Stepwise changes to a minibinder against a Bacillaceae competence protein

The target is a competence protein from Bacillaceae: MGVVVNSPIYVITPQTKAILQKNSAYYRSRVLEIGRERSSIYRPEHILNHNCTINGATLSGRRAAVKHILKACSKLPIPVIPCKDVYMLPTASIKSRDCVWLSYYHVHYYEQRDNKTYVAFRDGSGLYVNASENAVDMQFKKASQVIAQMKRPTFQNVIG

The starting binder is: MPPRDPYEFYALLQIGRALHRAERAAEELGKRGAERQHERYAREFERVERGSGDEIRRFSREVNRFLRRLERELRQ

The two are predicted to dock like this:
Amino acid sequence: MGVVVNSPIYVITPQTKAILQKNSAYYRSRVLEIGRERSSIYRPEHILNHNCTINGATLSGRRAAVKHILKACSKLPIPVIPCKDVYMLPTASIKSRDCVWLSYYHVHYYEQRDNKTYVAFRDGSGLYVNASENAVDMQFKKASQVIAQMKRPTFQNVIG
Amino acid sequence: MPPRDPYEFYALLQIGRALHRAERAAEELGKRGAERQHERYAREFERVERGSGDEIRRFSREVNRFLRRLERELRQ
């Protein structure tokens, strides 16, 4: 009889800066937090869907809402915990092993470094993403639009 | 304590990008005055991150004007 390992799925918090894929037979995700790094046996998509679900709607449902806001089909930013300002945006196709999920309000700046982009976080740390600066900037534009729409009070449009 | 308004936050991201481009341009020109001006803007940016949306927009215009001047000098 073997030992059954039941590892809980990582819970995204306001301290979560980024979620990356990990090249390991056992660990599938690397998670960056303020002051520490975590590993998970779950893929980033599973982590996102779990966290979306426990906060009121599945990843699929949130994608549908974002598509409506942006009129876009791919690389969609995801409001994971909007009431705590936790919005995750992808730097590439979610099928790409180079895709990094960034937490919007943790980012300080991003700049082209050769053929990659350096993303600096507000805590002084950073990472390189395999995407151009313009591609990263487009993702921040999309995320900004989604956040702006989600923060609009419905009553202001009716009373207006 | 940066602003939570996404368009103000995005404007801060764009200022950061412009300042880093200006740093590279000033270094390429090799002009000490341009490098000192960039350093002054970089220090002011720390204060502007805590400022009003009007302060952010005004500063963005100043930094972009500075950057465009440096880029023109590089093309000559």

All structures and effects on binding here are computed, not measured.

1. Asp5→Glu changes a binder loop residue that only grazes the target's Tyr105. The binder bearing it is predicted to stick about as well as the starting design, which remains the baseline. Glu5 makes no lasting contact, while the binder's Pro3 settles against target Tyr105. Either acid seems acceptable here.

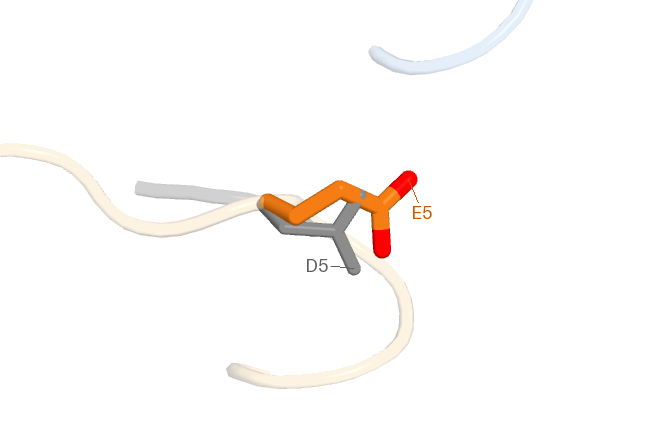
Asp5→Glu, with the old side chain gray and the new one orange; target residues, blue in other close-ups, are too distant to appear. These views use one predicted model apiece and draw its polar contacts as dashes; the discussion ignores those that don't recur across predictions.

2. Phe9→Val replaces a helix 1 ring that rests against the target's Tyr104, Tyr105 and Arg122. In silico, affinity declines sharply relative to the baseline. Val9 still meets both tyrosines but no longer reaches the arginine, so a short, branched side chain probably leaves this aromatic patch underfilled.

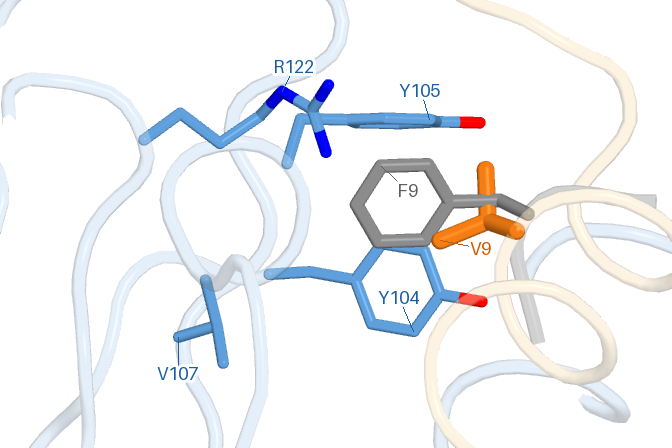
Phe9→Val beside target Tyr104, Tyr105, Val107 and Arg122.

3. This step combines Arg4→Tyr + Tyr10→His + Leu12→Tyr + Leu13→Met. Arg4, in the loop, pairs with target Asp85 and contacts Tyr105. In helix 1, Tyr10 meets target Asp137, Phe140 and Lys141, Leu12 brushes target Arg122, and Leu13 lies against target Val107, His108, Tyr110 and Phe140. Predicted binding falls far below the baseline. No reliable pose emerges, so the loss cannot be traced to any one change.

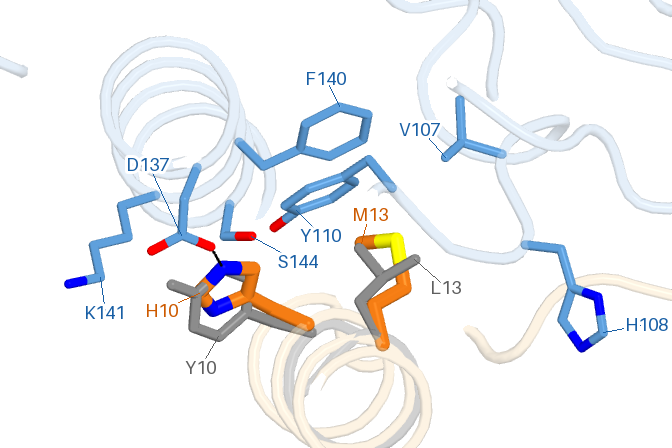
Tyr10→His + Leu13→Met near target Val107, His108, Tyr110, Asp137 and Phe140.

4. Asp5→Leu puts a hydrophobic side chain at the loop position skimming target Tyr105. Assessed computationally, the binder greatly underperforms the baseline. Its placement is uncertain, and contacts don't explain the drop. Since Glu is tolerated, an acid here may stabilize the start of helix 1 or simply suit an exposed site.

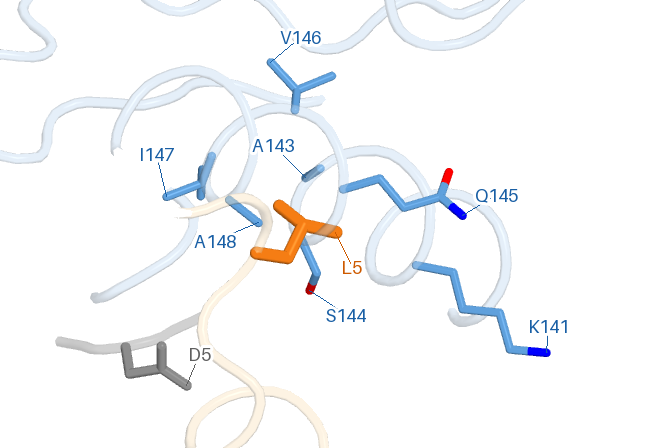
Asp5→Leu, overlaid on the baseline pose, with target residues including Ser144, Ile147 and Alanine 148.

5. Pro6→Asn alters a helix 1 residue that has a backbone hydrogen bond to target Tyr104 and nestles against target Ser144, Ile147 and Ala148. With this change, the complex is expected to form far less readily. The variant has no dependable pose. Proline plausibly supplies both a rigid helix start and a compact nonpolar surface, which asparagine lacks.

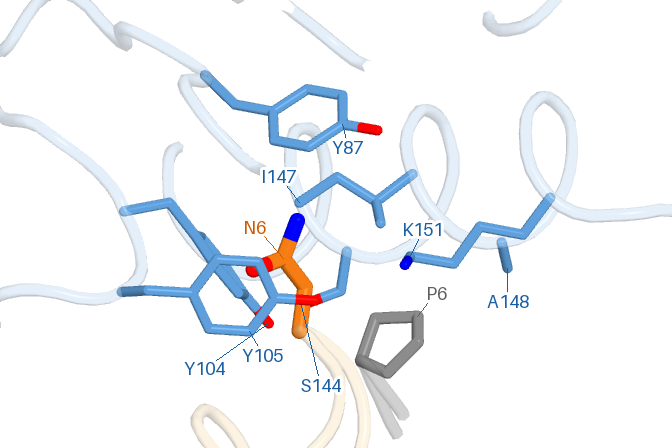
Pro6→Asn, overlaid on the baseline pose, near target Tyr104, Ser144, Ile147 and Ala148.

6. His20→Arg changes a helix 1 residue lying against target Tyr109. The predicted effect on binding is strongly favorable, and this becomes the baseline. Arg20 keeps that contact and reaches target Glu111, packing against it and forming a salt bridge. The added reach and charge apparently outweigh both the nearby positive charge of target Arg113 and the lost contact between binder Phe9 and target Arg122.

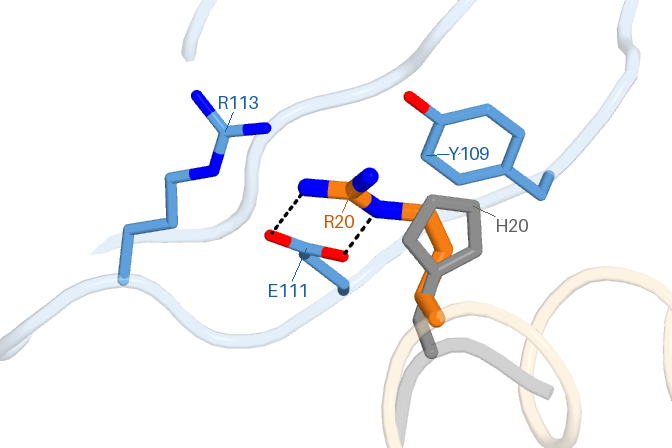
His20→Arg beside target Tyr109, Glu111 and Arg113.

7. Next is Pro6→Ser + Tyr7→Arg + Leu19→Ala + Glu35→Arg. Pro6 and Tyr7 both sit against target Ser144 and Ala148, whereas Leu19 and Glu35 have no regular partner. This binder is predicted to stick far worse than the baseline. It cannot be placed with confidence. Losing Pro6 is a reasonable suspect given step 5, but it is not isolated here.

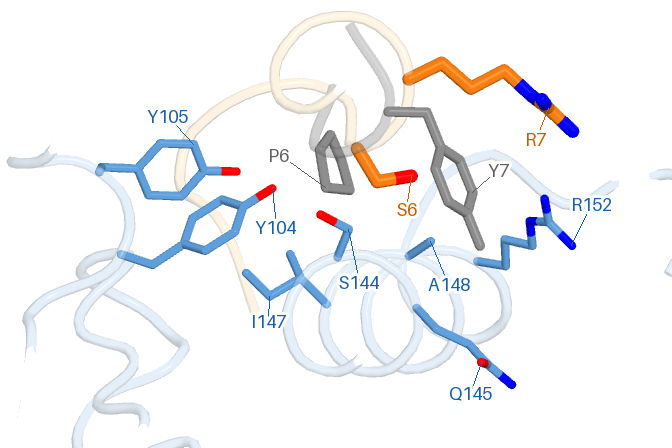
Pro6→Ser + Tyr7→Arg, overlaid on the baseline pose, near target Tyr104, Ser144, Ile147 and Ala148.

8. Arg4→Lys + Glu49→Gln + Arg50→His + Asn64→Asp involves Arg4, with its backbone hydrogen bond to target Tyr105, and Glu49 in helix 2, which bonds to target His108 and Arg122. The others lack steady contacts. Computed affinity improves, and all four changes enter the baseline. Lys4 keeps the backbone bond and adds packing against target Tyr105, while Gln49 hydrogen-bonds to target Arg122 in place of a salt bridge. The binder's Pro2 and Phe9 now meet that arginine, and its Phe45 meets target His108. A snugger fit may be responsible, though no single change can be credited.

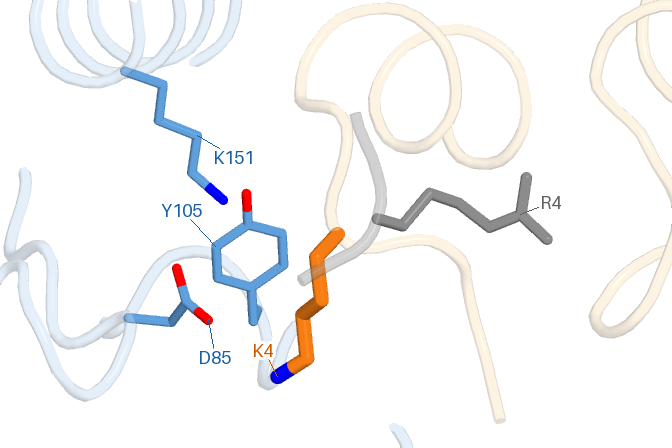
Arg4→Lys beside target Asp85, Tyr105 and Lys151.

9. In Lys4→Glu + Phe9→Ser + Phe45→Ile + Glu46→Ser, the first two positions share target Tyr105, while Phe45 leans on target His108 and Glu46 grazes it. Modelled binding greatly underperforms the baseline. Glu4 lands near the like-charged target Asp85, Ser9 hardly reaches the tyrosines, and Ile45 and Ser46 disengage. Repulsion and lost aromatic packing probably both contribute.

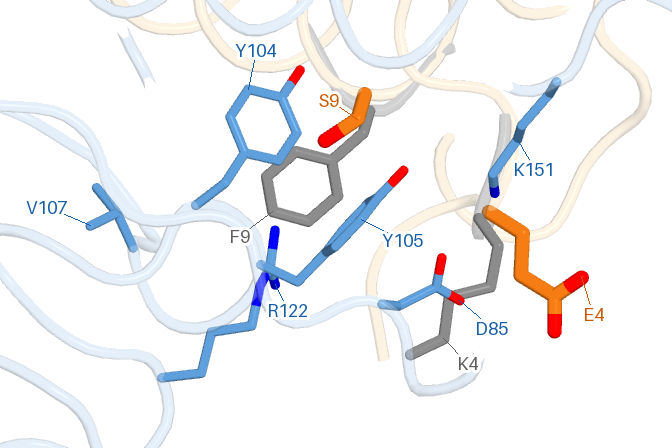
Lys4→Glu + Phe9→Ser near target Asp85, Tyr104, Tyr105 and Arg122.

10. Phe9→His + His38→Gln + Gln49→Glu + His50→Arg alters Phe9 and Gln49, both touching target Arg122, plus helix 2 histidines without stable contacts. Assessed in silico, the binder falls far short of the baseline. His9 stays against target Tyr104 and Tyr105 and bonds to the former's backbone, but loses the arginine. Glu49 regains its salt bridge, while binder Phe45 leaves target His108. The polar gains seemingly cannot replace the lost packing.

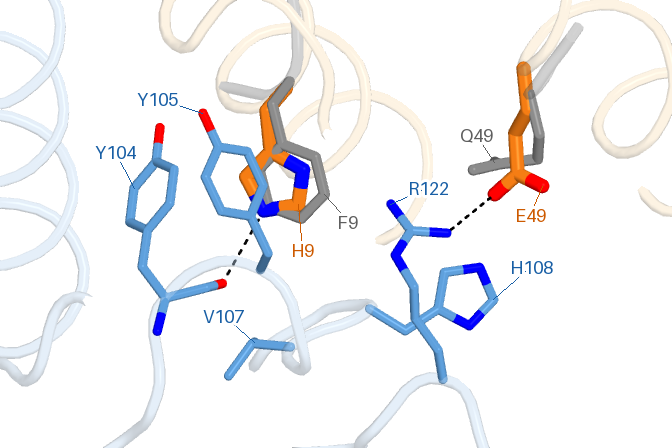
Phe9→His + Gln49→Glu near target Tyr104, Tyr105, His108 and Arg122.

11. This step makes Tyr7→His + Leu13→Ile + Arg24→Lys + Gln49→Glu. Beforehand, Tyr7 touches target Ser144 and Ala148, Leu13 spans target Val107, His108, Tyr110 and Phe140, Arg24 pairs with target Glu111, and Gln49 bonds to target Arg122. The complex is expected to form less readily than the baseline's. His7 retains only target Ala148, and Ile13 only target Tyr110 and Phe140. Lys24 and Glu49 both form salt bridges, so thinner packing may be the cost.

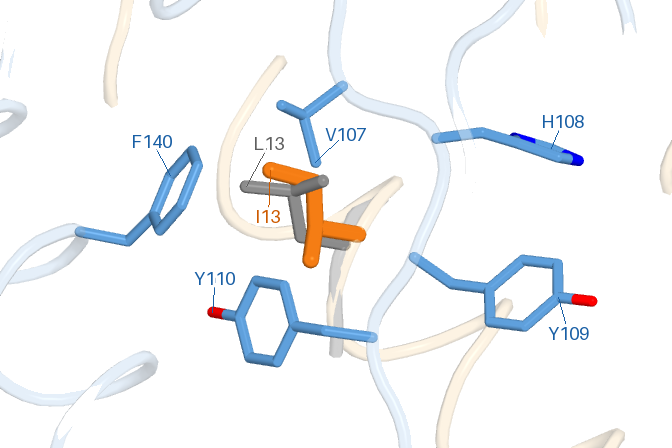
Leu13→Ile among target Val107, His108, Tyr109, Tyr110 and Phe140.

12. Among the positions in Glu8→Leu + Glu23→Arg + Lys31→Asp + Phe45→Trp, only Phe45 consistently touches the target, at His108. The predicted effect is favorable, and the whole set joins the baseline. Trp45 covers target His108 and Tyr109, and Arg23 forms a salt bridge with target Glu111. The binder's Arg17, Arg20 and Glu46 gain hydrogen bonds to the target's Asn134, Tyr110 backbone and His108, respectively, although binder Tyr7 and Leu13 lose some packing. The broader ring and complementary charge are plausible contributors, but neither is tested alone.

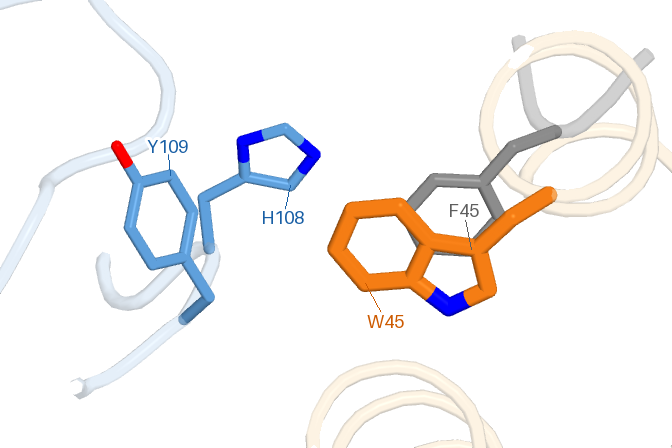
Phe45→Trp beside target His108 and Tyr109.

13. Arg57→Thr changes a helix 3 residue with no lasting target contact. The binder bearing it is predicted to stick about as well as the baseline, which is retained. Thr57 also finds no partner, as would suit a site outside the interface.

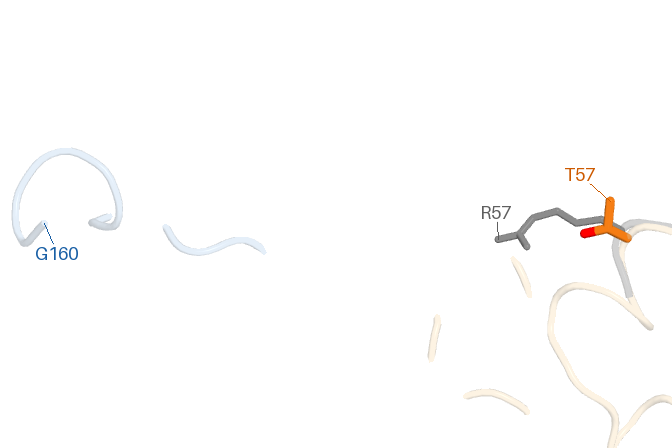
Arg57→Thr with target Gly160.

14. Next comes Leu13→Ile + Gln14→His + Glu46→Gln + Gln49→Val. Leu13 rests on target Tyr110 and Phe140, and the others hydrogen-bond to target Asp137, His108 and Arg122, respectively. In silico, affinity declines steeply from the baseline. Ile13 keeps its packing, but those hydrogen bonds vanish and binder Trp45 comes off target His108 and Tyr109. The polar contacts may help hold helix 2 against the target.

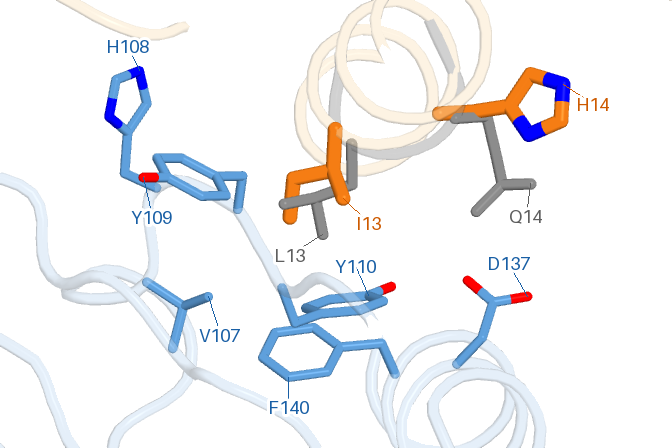
Leu13→Ile + Gln14→His near target Tyr110, Asp137 and Phe140.

15. In Pro3→Lys + Leu13→Arg + Glu46→Ser + Arg57→Ile, Pro3 starts out skimming target Tyr105, Leu13 meets target Tyr110 and Phe140, Glu46 bonds to target His108, and Arg57 is free. Predicted binding is far below the baseline's. Arg13 keeps the aromatic neighbors and hydrogen-bonds to target Tyr104 and Val107, while binder positions 45 and 46 both lose target His108. Burying a charge among rings may cost more than the new bonds return.

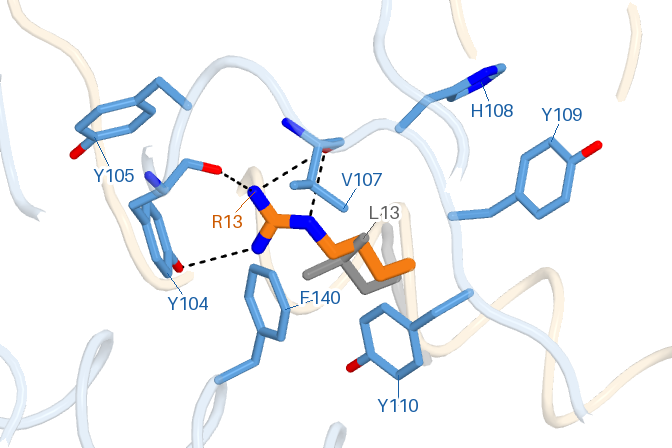
Leu13→Arg among target Tyr104, Val107, Tyr110 and Phe140.

16. Pro2→Tyr + Arg20→Ile + Trp45→Ser + Gln49→Leu replaces Pro2 and Gln49 at target Arg122, Arg20 along target Tyr109 to Glu111, and Trp45 over target His108 and Tyr109. As modelled, the binder greatly underperforms the baseline. Tyr2 and Ile20 preserve packing, but the bond to the target's Tyr110 backbone goes, Ser45 loses contact, and Leu49 only grazes the arginine. A loosened helix 2 is a likely factor.

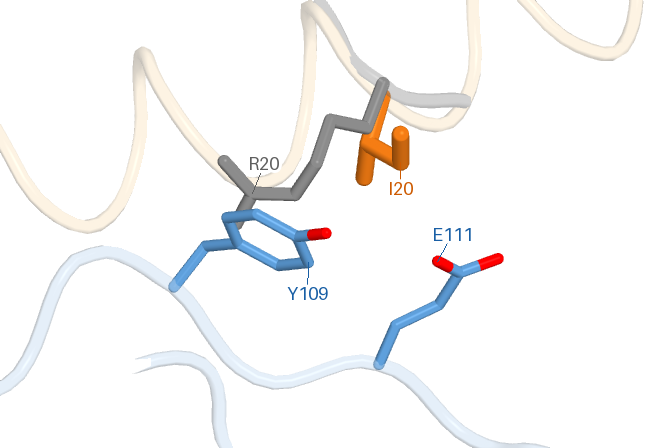
Arg20→Ile, with the baseline binder overlaid on the new pose, beside target Tyr109 and Glu111.

17. Pro2→Asp + Gln14→Arg + Trp45→Ser + Gln49→Asp again alters the binder's partners for target Arg122, His108 and Tyr109, along with Gln14, which bonds to target Asp137. The complex is expected to form far less readily than the baseline's. None of the new residues holds a contact. Neither aspartate pairs with target Arg122, suggesting that opposite charge is of little use without suitable reach and geometry.

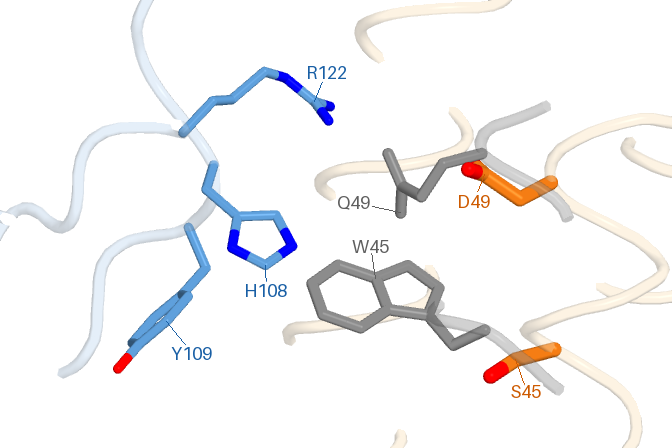
Gln49→Asp + Trp45→Ser near target His108, Tyr109 and Arg122.

18. This step makes Pro2→Asp + Pro6→Leu + Phe9→Leu + Leu13→Phe. Pro2 touches target Arg122, Pro6 sits by target Tyr104 and Ile147, Phe9 meets target Tyr104 and Tyr105, and Leu13 meets target Tyr110 and Phe140. The computed effect on binding is strongly unfavorable. The pose shifts: Leu9 moves to target Ile147, Leu6 keeps only target Ala148, and binder Lys4 leaves target Tyr105, although Phe13 gains neighbors. Shape, beyond hydrophobicity alone, appears to matter here.

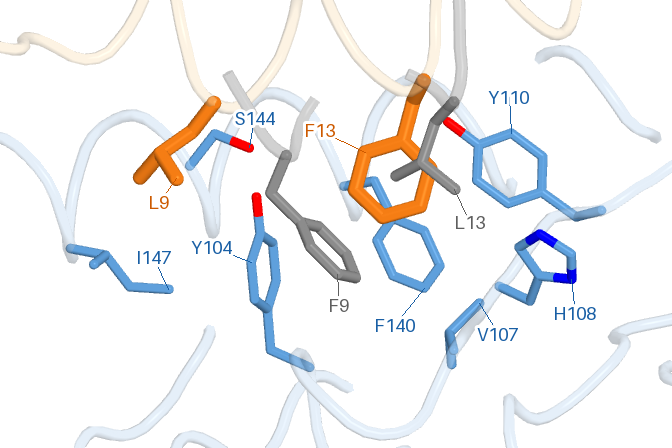
Leu13→Phe + Phe9→Leu near target Tyr104, Val107, Tyr110, Phe140 and Ile147.

The best design comes from step 12, carries the changes of steps 6, 8 and 12, and is predicted to bind far better than the start: MPPKDPYLFYALLQIGRALRRARRAAEELGDRGAERQHERYAREWERVQHGSGDEIRRFSREVDRFLRRLERELRQ

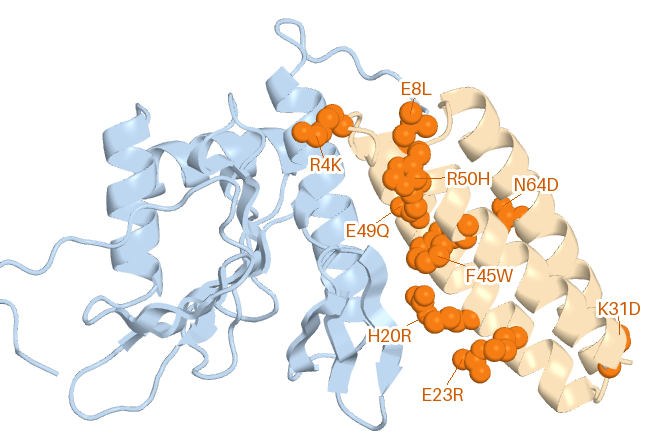
The final complex, with the target pale blue, the binder pale orange and side chains differing from the start as orange spheres.

The predictions favor a binder whose helix 1 presents a closely fitted nonpolar face: Pro6 against target Ile147 and Ala148, Phe9 against target Tyr104 and Tyr105, and Leu13 against target Tyr110 and Phe140. Single changes support Pro6 and Phe9, whereas the case for Leu13 rests on combinations. Alongside them, the binder's Tyr10, Gln14 and Arg17 offer polar partners to target Asp137, and a basic residue at binder position 4 complements target Asp85.

Near target Glu111, long positive side chains are favored, most clearly binder Arg20 and possibly Arg23. On helix 2, the preferred combination is a large aromatic at 45 over target His108 and Tyr109, with hydrogen-bonding Glu46 and Gln49, though these are only tested in groups.

The predictions argue against giving up Pro6, making position 9 smaller or more polar, and replacing the acid at position 5 with leucine. Less directly, they also disfavor a charge at 13, an acid at 4, and stripping the contacts at 14, 45, 46 and 49.